The target is the UPF0102 protein SAMN02745114_01579 from Bacillota, or possibly one domain of it: MNNKGRLAEMKAANYLREKGYCLIEHSYKSRFGEIDLIFEYKNFIVFVEVKARGENSIAEPREFVDEIKQKKIISTANLYMMQYKVKLQPRFDVIEVFLENNRIKSIKHLENAFSL

The starting binder is a nanobody, numbered sequentially along its chain: EVQLVESGGGVVQPGGSLRLSCAASGFTFSNYPMYWYRQAAGIERELIASISRQGSTMYVDSVKGRFTISRDNSENTMYLQMNSLRAEDTGLYYCARPGYISTDPYGPYTYWGQGTLVTVSS

Here is the predicted structure of the unmutated complex.
Amino acid sequence: MNNKGRLAEMKAANYLREKGYCLIEHSYKSRFGEIDLIFEYKNFIVFVEVKARGENSIAEPREFVDEIKQKKIISTANLYMMQYKVKLQPRFDVIEVFLENNRIKSIKHLENAFSL
Amino acid sequence: EVQLVESGGGVVQPGGSLRLSCAASGFTFSNYPMYWYRQAAGIERELIASISRQGSTMYVDSVKGRFTISRDNSENTMYLQMNSLRAEDTGLYYCARPGYISTDPYGPYTYWGQGTLVTVSS
Repeated sequence: MNNKGRLAEMKAANYLREKGYCLIEHSYKSRFGEIDLIFEYKNFIVFVEVKARGENSIAEPREFVDEIKQKKIISTANLYMMQYKVKLQPRFDVIEVFLENNRIKSIKHLENAFSL
Repeated sequence: EVQLVESGGGVVQPGGSLRLSCAASGFTFSNYPMYWYRQAAGIERELIASISRQGSTMYVDSVKGRFTISRDNSENTMYLQMNSLRAEDTGLYYCARPGYISTDPYGPYTYWGQGTLVTVSS
């Protein structure tokens, strides 16, 4: 993850915490992949992929996480749930953070962006 | 009983350094990510640094490159090394541990220490 991606992760974490999500882990890595943020919210454990867009990039089409990335995230989430004996219902979200001069321009939260 | 006790705050000139400590007890420290929050006068507490169970770190933009969060699981202690301090870094610094809704539905979402005061003045 590059410097803009790590900046976006912290901004996304603060955004979700203000909405009542409890950050329980971040930057969880496995041999299958990495999960940016993990929250507990109501009866869900929420695995969040953060997408960052910088001020110097051409605007990209909006995209969901592609199937290869989804499978890596799901495999990593399953390992997390096994390792820490998580009983909550998994949910997979995407947060898009649009940055301008390292400041938040906007945040878009896509709940249930993909599923098992 | 979960307890978090911060120390190491004080008065320092701009450009100076401080090292904050957070002594933890009443839980298995290594099983939790740990957080530093900062509260300036009249402002809500802001998450400024975090360290995962695996040792990965995140920082807000305003402190990245100047502050370093670390943990020593054998001593049940988290640290915040603060370098190149600025006047806007003045505030009350809290260490924090997440609460889990699934295991304590009536408890806090976050467990807090009492805070340690950092004053950066010329």

Every structure and every change in binding described here is predicted, not measured.

We begin in the binder's CDR2, changing Gln54 to Glu and Ser56 to Ile. The variant is predicted to bind worse than the start. Gln54 lies against the target's Tyr28 and hydrogen-bonds to the backbone of its Lys29, while Ser56 only grazes the surface. The variant has no reliable bound structure. Glutamate cannot donate a hydrogen bond as glutamine can, which may matter, but either edit could be responsible.

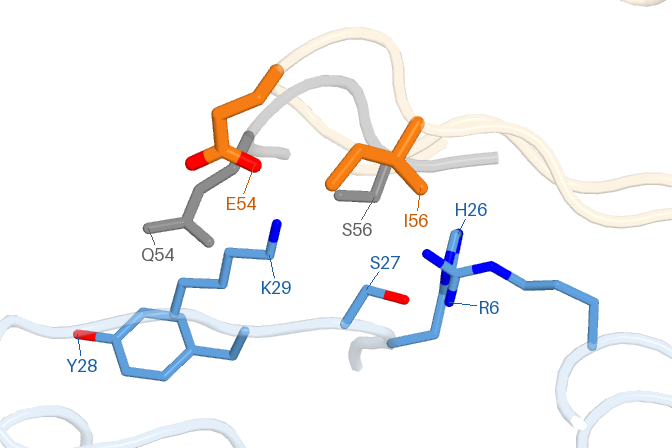
Gln54 to Glu and Ser56 to Ile, with old side chains gray, new ones orange, and target residues, including His26, Tyr28 and Lys29, blue. In every panel, a dashed line is a polar contact in that particular model; a bond that most other predictions lack is treated as absent in the text.

The second trial returns to the start and changes Tyr35 to Ala in CDR1 and Tyr109 to Glu in CDR3. This pair is expected to hurt. Tyr35 rests on the target's Leu23 and hydrogen-bonds to its backbone, whereas Tyr109 has no lasting contact. The new complex is uncertain, but alanine has neither ring nor hydroxyl, making it the likelier cause.

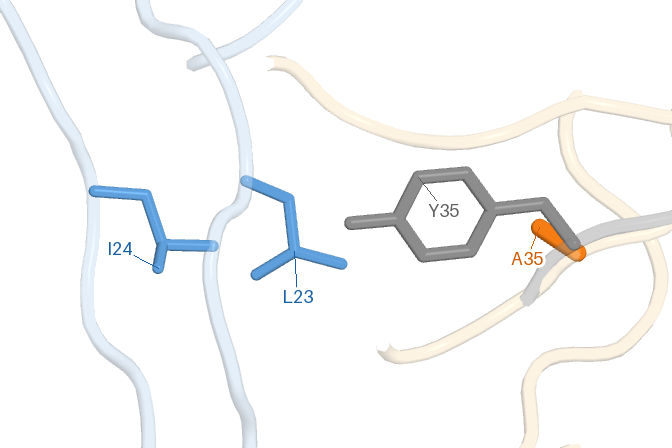
Tyr35 to Ala, beside the target's Leu23 and Ile24.

Next, Ser52 to Arg in CDR2 comes with Ile101 to Lys in CDR3, and the result is predicted to bind more weakly than the start. Ser52 and Ile101 make backbone hydrogen bonds with the target's His26 and Glu40, respectively. Such bonds need a close approach, which long, charged side chains might obstruct, though the variant cannot be placed well enough to tell.

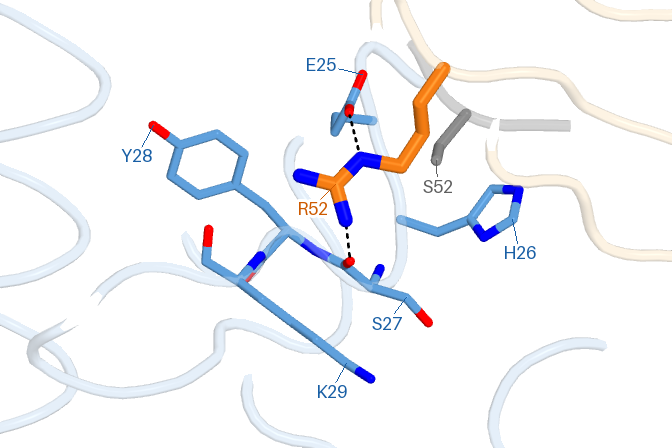
Ser52 to Arg, with the target's stretch from Glu25 to Lys29.

The fourth trial changes Arg53 to Ser in CDR2, plus Tyr100 to Ile and Thr103 to Pro in CDR3. It is predicted to bind better, and becomes the best design so far. Arg53 forms a salt bridge with the target's Glu25 and reaches its Tyr80 and Tyr84. Serine gives those up, yet holds Glu25 through backbone and side-chain hydrogen bonds. Position 100 moves from the target's Ile24 to its Glu40, and Pro103 finds the target's Lys87, where threonine has no regular partner. Proline may also steady the loop, but we cannot divide the credit.

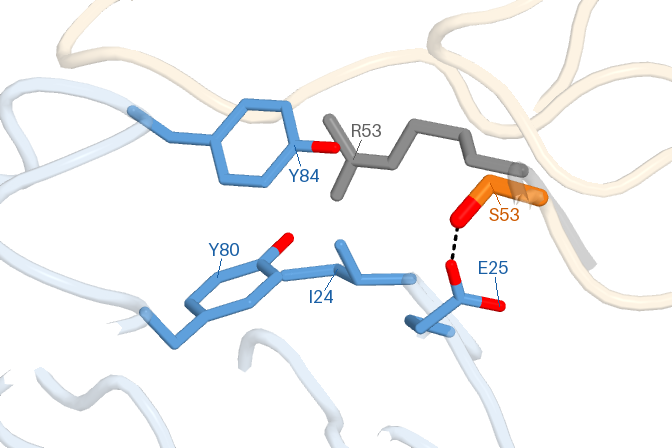
Arg53 to Ser, near the target's Glu25, Tyr80 and Tyr84.

On that new background we have Gln54 to Glu with Pro103 to Arg, which is expected to hurt greatly. Gln54 still engages the target's Tyr28 and Lys29, and Pro103 touches its Lys87. No dependable arrangement emerges after the edits. Arginine might be repelled by Lys87, and glutamate again removes the amide at position 54.

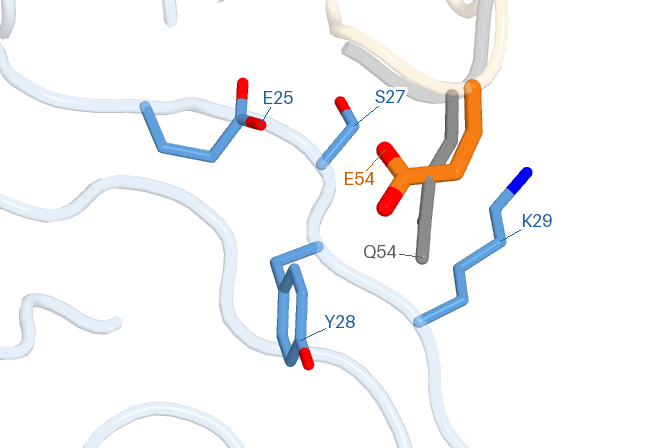
Gln54 to Glu, overlaid on the earlier design's pose, near the target's Tyr28 and Lys29.

The sixth trial is a single CDR2 edit, Met58 to Tyr, and it is predicted to bind far worse. Methionine nestles among the target's Glu9, Met10, His26 and Leu37, bridging a helix and the strands. The tyrosine's contacts are unresolved, but a site that suits a slim, flexible side chain plausibly cannot accept a rigid ring.

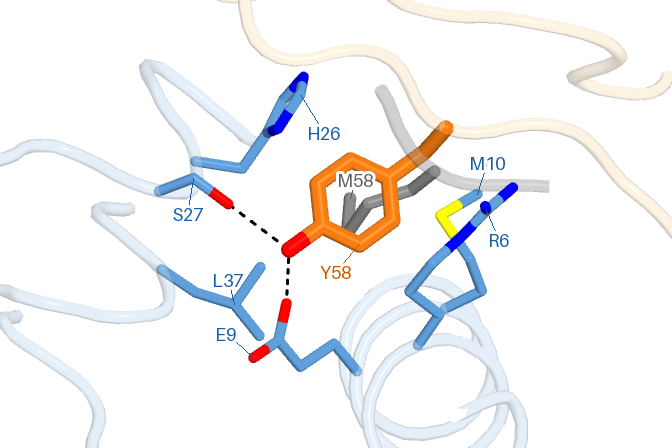
Met58 to Tyr, among the target's Glu9, Met10, His26 and Leu37.

Also in CDR2, take Ser50 to Asn with Ser52 to Lys. This design is predicted to bind much more weakly. Both serines hydrogen-bond with the target's His26, Ser52 by way of backbone. The variant finds no convincing fit, perhaps because there is little room around that histidine.

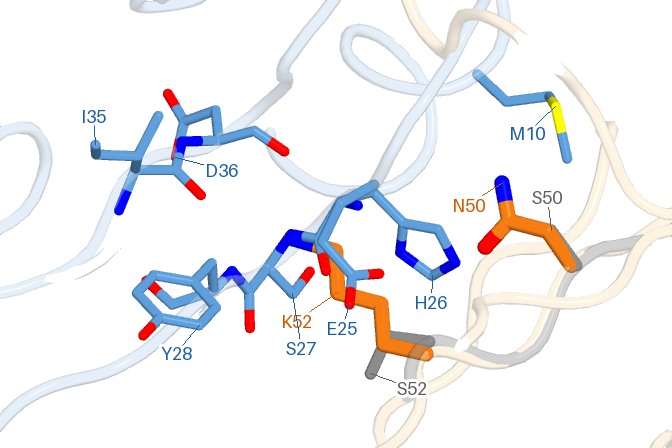
Ser50 to Asn and Ser52 to Lys, overlaid on the earlier pose, around the target's Met10, Glu25 and His26.

The eighth trial edits each CDR, with Pro33 to Ile, Gln54 to Gly and Pro103 to Glu. Together they are expected to hurt badly. Pro33 sits against the target's Ile24 and Glu25, Gln54 against its Tyr28, and Pro103 against its Lys87. The new contacts cannot be trusted. Removing two prolines and adding a glycine could loosen the loops as well as cost packing.

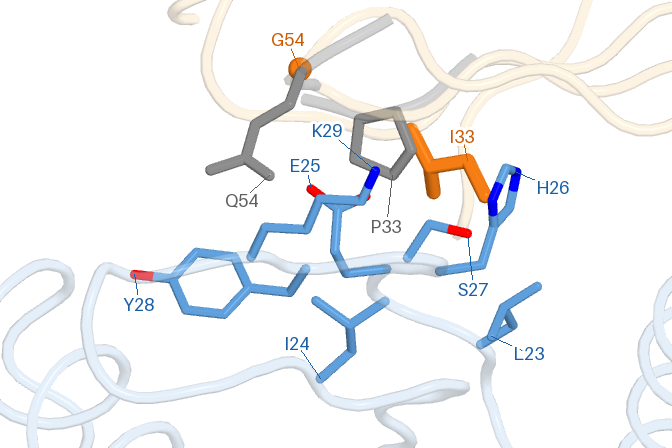
Pro33 to Ile and Gln54 to Gly, along the target's Leu23 through Lys29.

Now consider Asn31 to Tyr in CDR1, with Ser52 to His and Ser53 to Val. The nanobody is predicted to bind far worse. Asn31 touches the target's Tyr84, and the serines hold its His26 and Glu25. Without a credible new structure we can only infer that histidine crowds the strand, or that valine misses the hydrogen bond serine's hydroxyl offers Glu25.

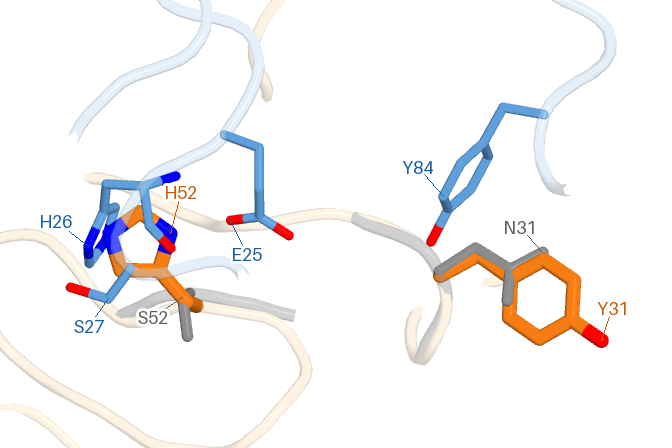
Asn31 to Tyr and Ser52 to His, overlaid on the earlier pose, with the target's Glu25, His26 and Tyr84.

In the tenth trial, Asn31 to Phe, Pro33 to Asn and Ile101 to Phe give a design predicted to bind much more weakly. In the best design so far, Asn31 and Ile101 both meet the target's Tyr84, while Pro33 covers its Ile24 and Glu25. Two added rings might compete for space around Tyr84, although the variant's placement is too uncertain to show it.

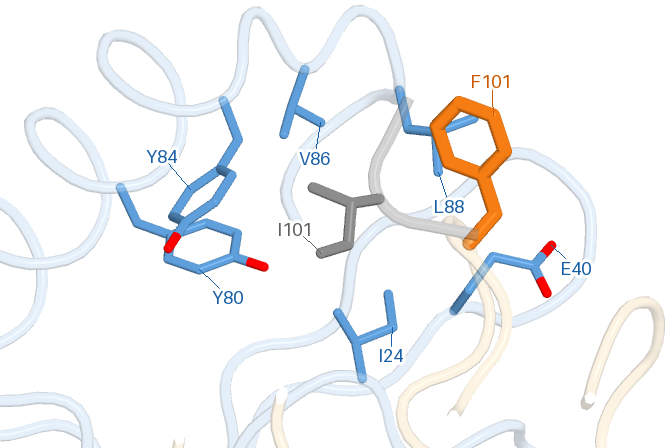
Ile101 to Phe, overlaid on the earlier pose, near the target's Ile24, Tyr84, Val86 and Leu88.

Back in CDR2, Ile51 to Thr, Ser56 to Leu and Met58 to Asn are expected to hurt severely. Ile51 only brushes the target's His26, Ser56 now hydrogen-bonds to its Lys29, and Met58 fills the site beside its Met10 and Leu37. No clear binding mode remains. Short, polar asparagine seems a poor substitute for methionine, but the other edits may contribute.

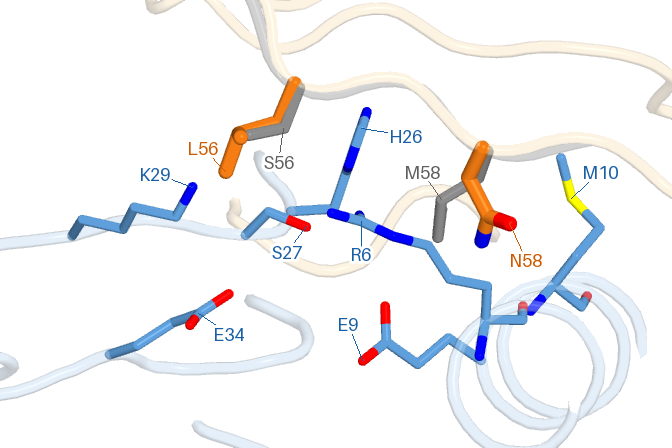
Ser56 to Leu and Met58 to Asn, overlaid on the earlier pose, with the target's Met10, His26 and Lys29.

The twelfth trial changes only Ser50 to Tyr. It is predicted to bind far worse. Serine hydrogen-bonds to the target's His26, while the tyrosine variant has no well-defined position. Both residues carry a hydroxyl, so size and reach are the likely problem, consistent with the earlier loss involving asparagine here.

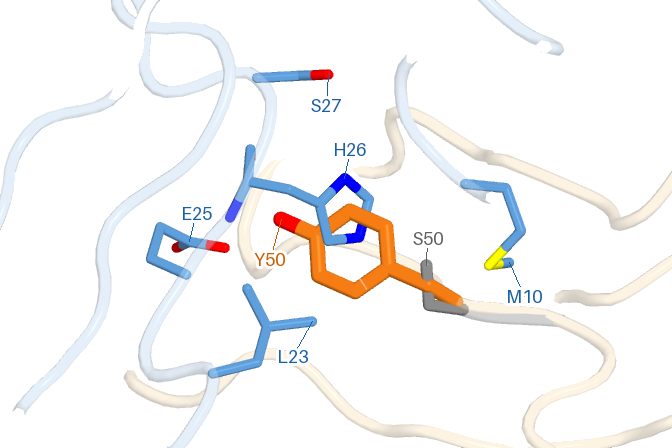
Ser50 to Tyr, overlaid on the earlier pose, near the target's Met10, Leu23 and His26.

Then comes Ile101 to Pro, alone, in CDR3. This design is predicted to bind much more tightly, and becomes the best design so far. Isoleucine leans on the target's Tyr84, whereas proline settles on its Ile24, and the binder's Gln54 gains packing against the target's Lys29. Proline's compact, nonpolar ring may suit that hydrophobic strand residue while holding the loop in a useful shape. Here the gain belongs to one edit.

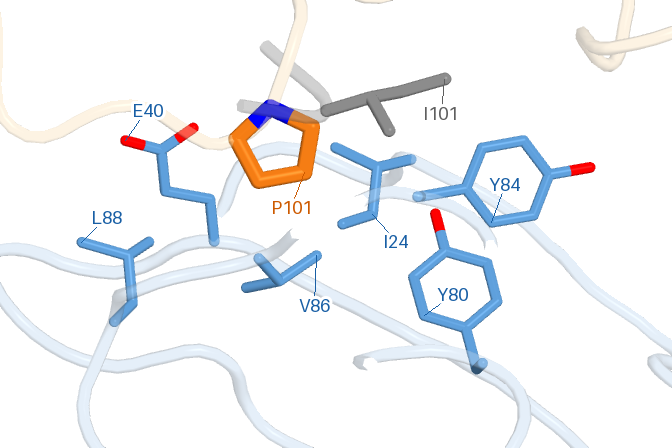
Ile101 to Pro, among the target's Ile24, Glu40, Tyr84, Val86 and Leu88.

With Pro101 in place, the fourteenth trial changes Ser53 to Arg and Tyr109 to Lys. It is predicted to bind much worse. Arginine regains the salt bridge to the target's Glu25 and engages its Tyr84, but the backbone hydrogen bond to Glu25 disappears. Position 109 leaves the target's Cys22 for a salt bridge with its Glu40, and the binder's Tyr35 and Arg45 gain hydrogen bonds. The lost backbone bond may matter, but with so much gained, the contacts do not readily explain the result.

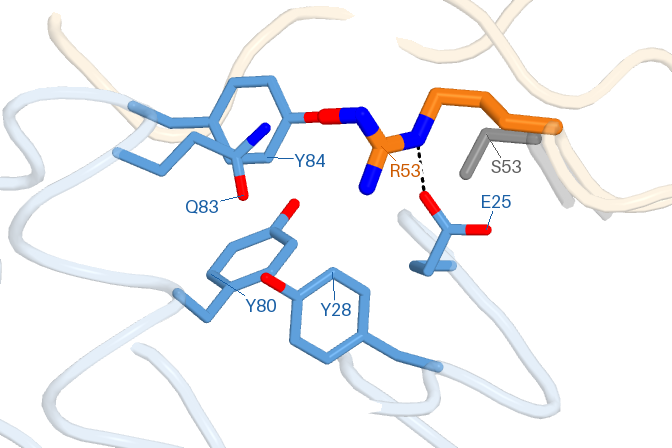
Ser53 to Arg, beside the target's Glu25, Tyr80 and Tyr84.

Within CDR3, Pro103 to Ile and Thr110 to Tyr are expected to hurt. At this stage neither residue at position 103 keeps a target contact. Thr110 skims the target's Cys22, while tyrosine lies against its Arg17, and the binder's Ser102 gains contacts with the target's Glu40 and Leu88. However, the binder's Leu47 loses its packing against Arg17, as does Gln54 against the target's Lys29. The tyrosine may simply displace an existing contact.

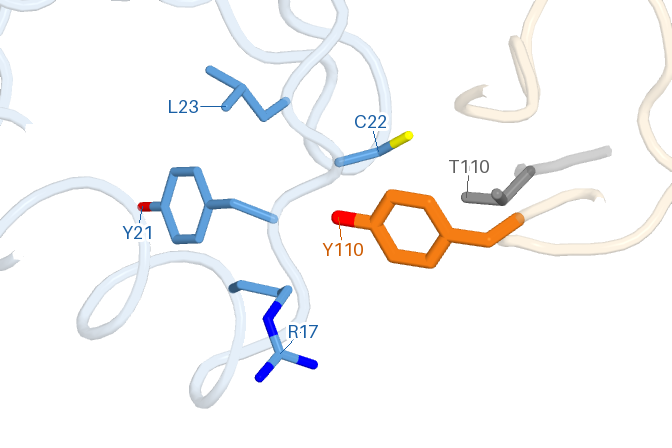
Thr110 to Tyr, near the target's Arg17 and Cys22.

The sixteenth trial changes two CDR1 neighbors, Asn31 to Arg and Tyr32 to Phe. The result is predicted to bind better, and both edits carry forward. Like asparagine, Arg31 rests against the target's Tyr84 and makes a backbone hydrogen bond with it. Neither ring at position 32 holds the target. The binder's Pro103 picks up the target's Lys85, which suggests a subtle repositioning, but contacts at the edited positions leave the gain unexplained.

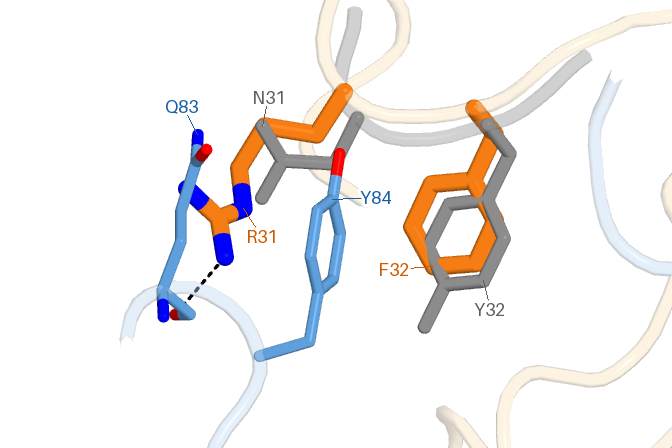
Asn31 to Arg and Tyr32 to Phe, with the target's Gln83 and Tyr84.

From there, Tyr35 to His, Ser56 to Ala and Pro101 to Met produce a design predicted to bind far more weakly. Histidine still touches the target's Leu23 but loses the hydrogen bond to its backbone. Pro101, by now surrounded by the target's Ile24, Glu40, Val86 and Leu88, gives way to a methionine that reaches only Leu88, and the binder's Pro103 lets go of the target's Lys85. Position 56 is marginal either way, so the other two edits are the likelier causes.

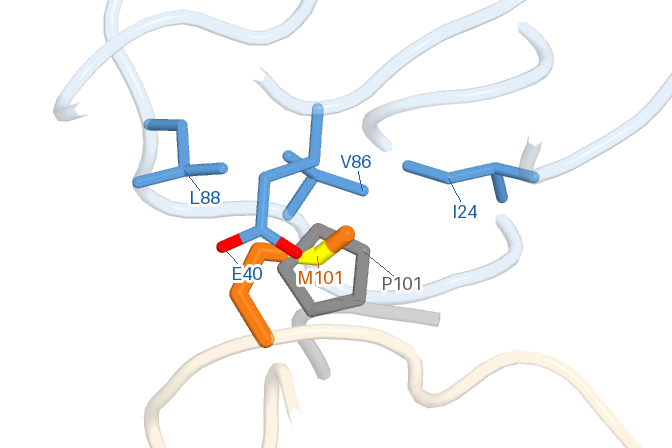
Pro101 to Met, among the target's Ile24, Glu40, Val86 and Leu88.

The eighteenth trial pairs Arg31 to Tyr with Gln54 to Trp, and is expected to hurt greatly. Tyr31 keeps the contacts with the target's Tyr84, and Trp54 keeps those with its Tyr28 and Lys29. The visible loss is in the binder's framework, where Tyr37 parts from the target's Arg17. The bulky rings might tilt the nanobody, but the contacts hardly account for so large a drop.

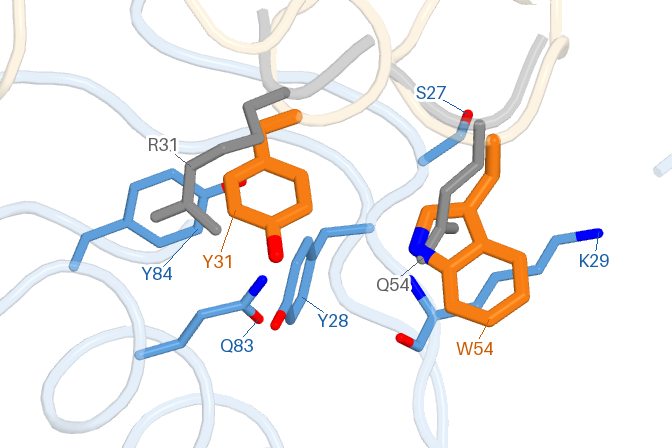
Arg31 to Tyr and Gln54 to Trp, with the target's Tyr28, Lys29 and Tyr84.

The best design overall is therefore that of the sixteenth trial, carrying Asn31 to Arg, Tyr32 to Phe, Arg53 to Ser, Tyr100 to Ile, Ile101 to Pro and Thr103 to Pro. Its interface is modelled with confidence, and it is predicted to bind far better than the start.

Its sequence is: EVQLVESGGGVVQPGGSLRLSCAASGFTFSRFPMYWYRQAAGIERELIASISSQGSTMYVDSVKGRFTISRDNSENTMYLQMNSLRAEDTGLYYCARPGIPSPDPYGPYTYWGQGTLVTVSS

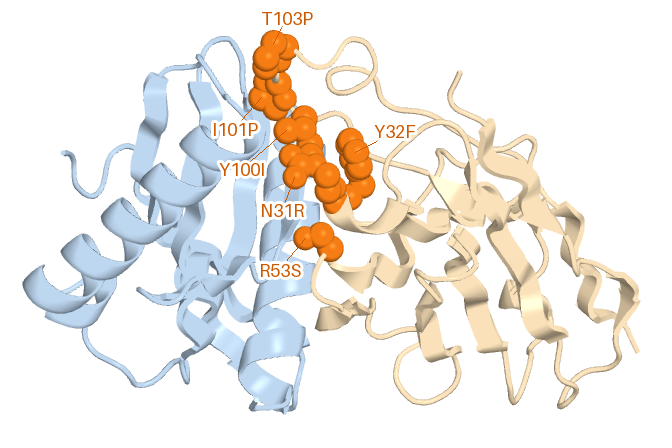
The whole final complex, with the target pale blue, the binder pale orange, and side chains that differ from the start as orange spheres.

So what does this target want? The predictions favor a close fit along its Leu23 to Lys29 stretch. On the binder, that means small, hydrogen-bonding serines at 50, 52 and 53 facing the target's His26 and Glu25, with Tyr35 and Gln54 bonding to the target's backbone at either end. Flexible Met58, supported by the framework's Leu47 and Val60, covers the target's Met10. In CDR3, compact proline at 101, against the patch around the target's Ile24, is the clearest single gain. The binder's Arg31, Phe32, Ser53, Ile100 and Pro103 are favored too, though only in combinations.

The predictions argue most directly against tyrosine at binder positions 50 and 58. From combined edits, they also discourage enlarging Ser52 or Ser53 and replacing Tyr35, Gln54 or Pro101. Overall, they favor preserving backbone hydrogen bonds and snug packing over adding bulk or salt bridges.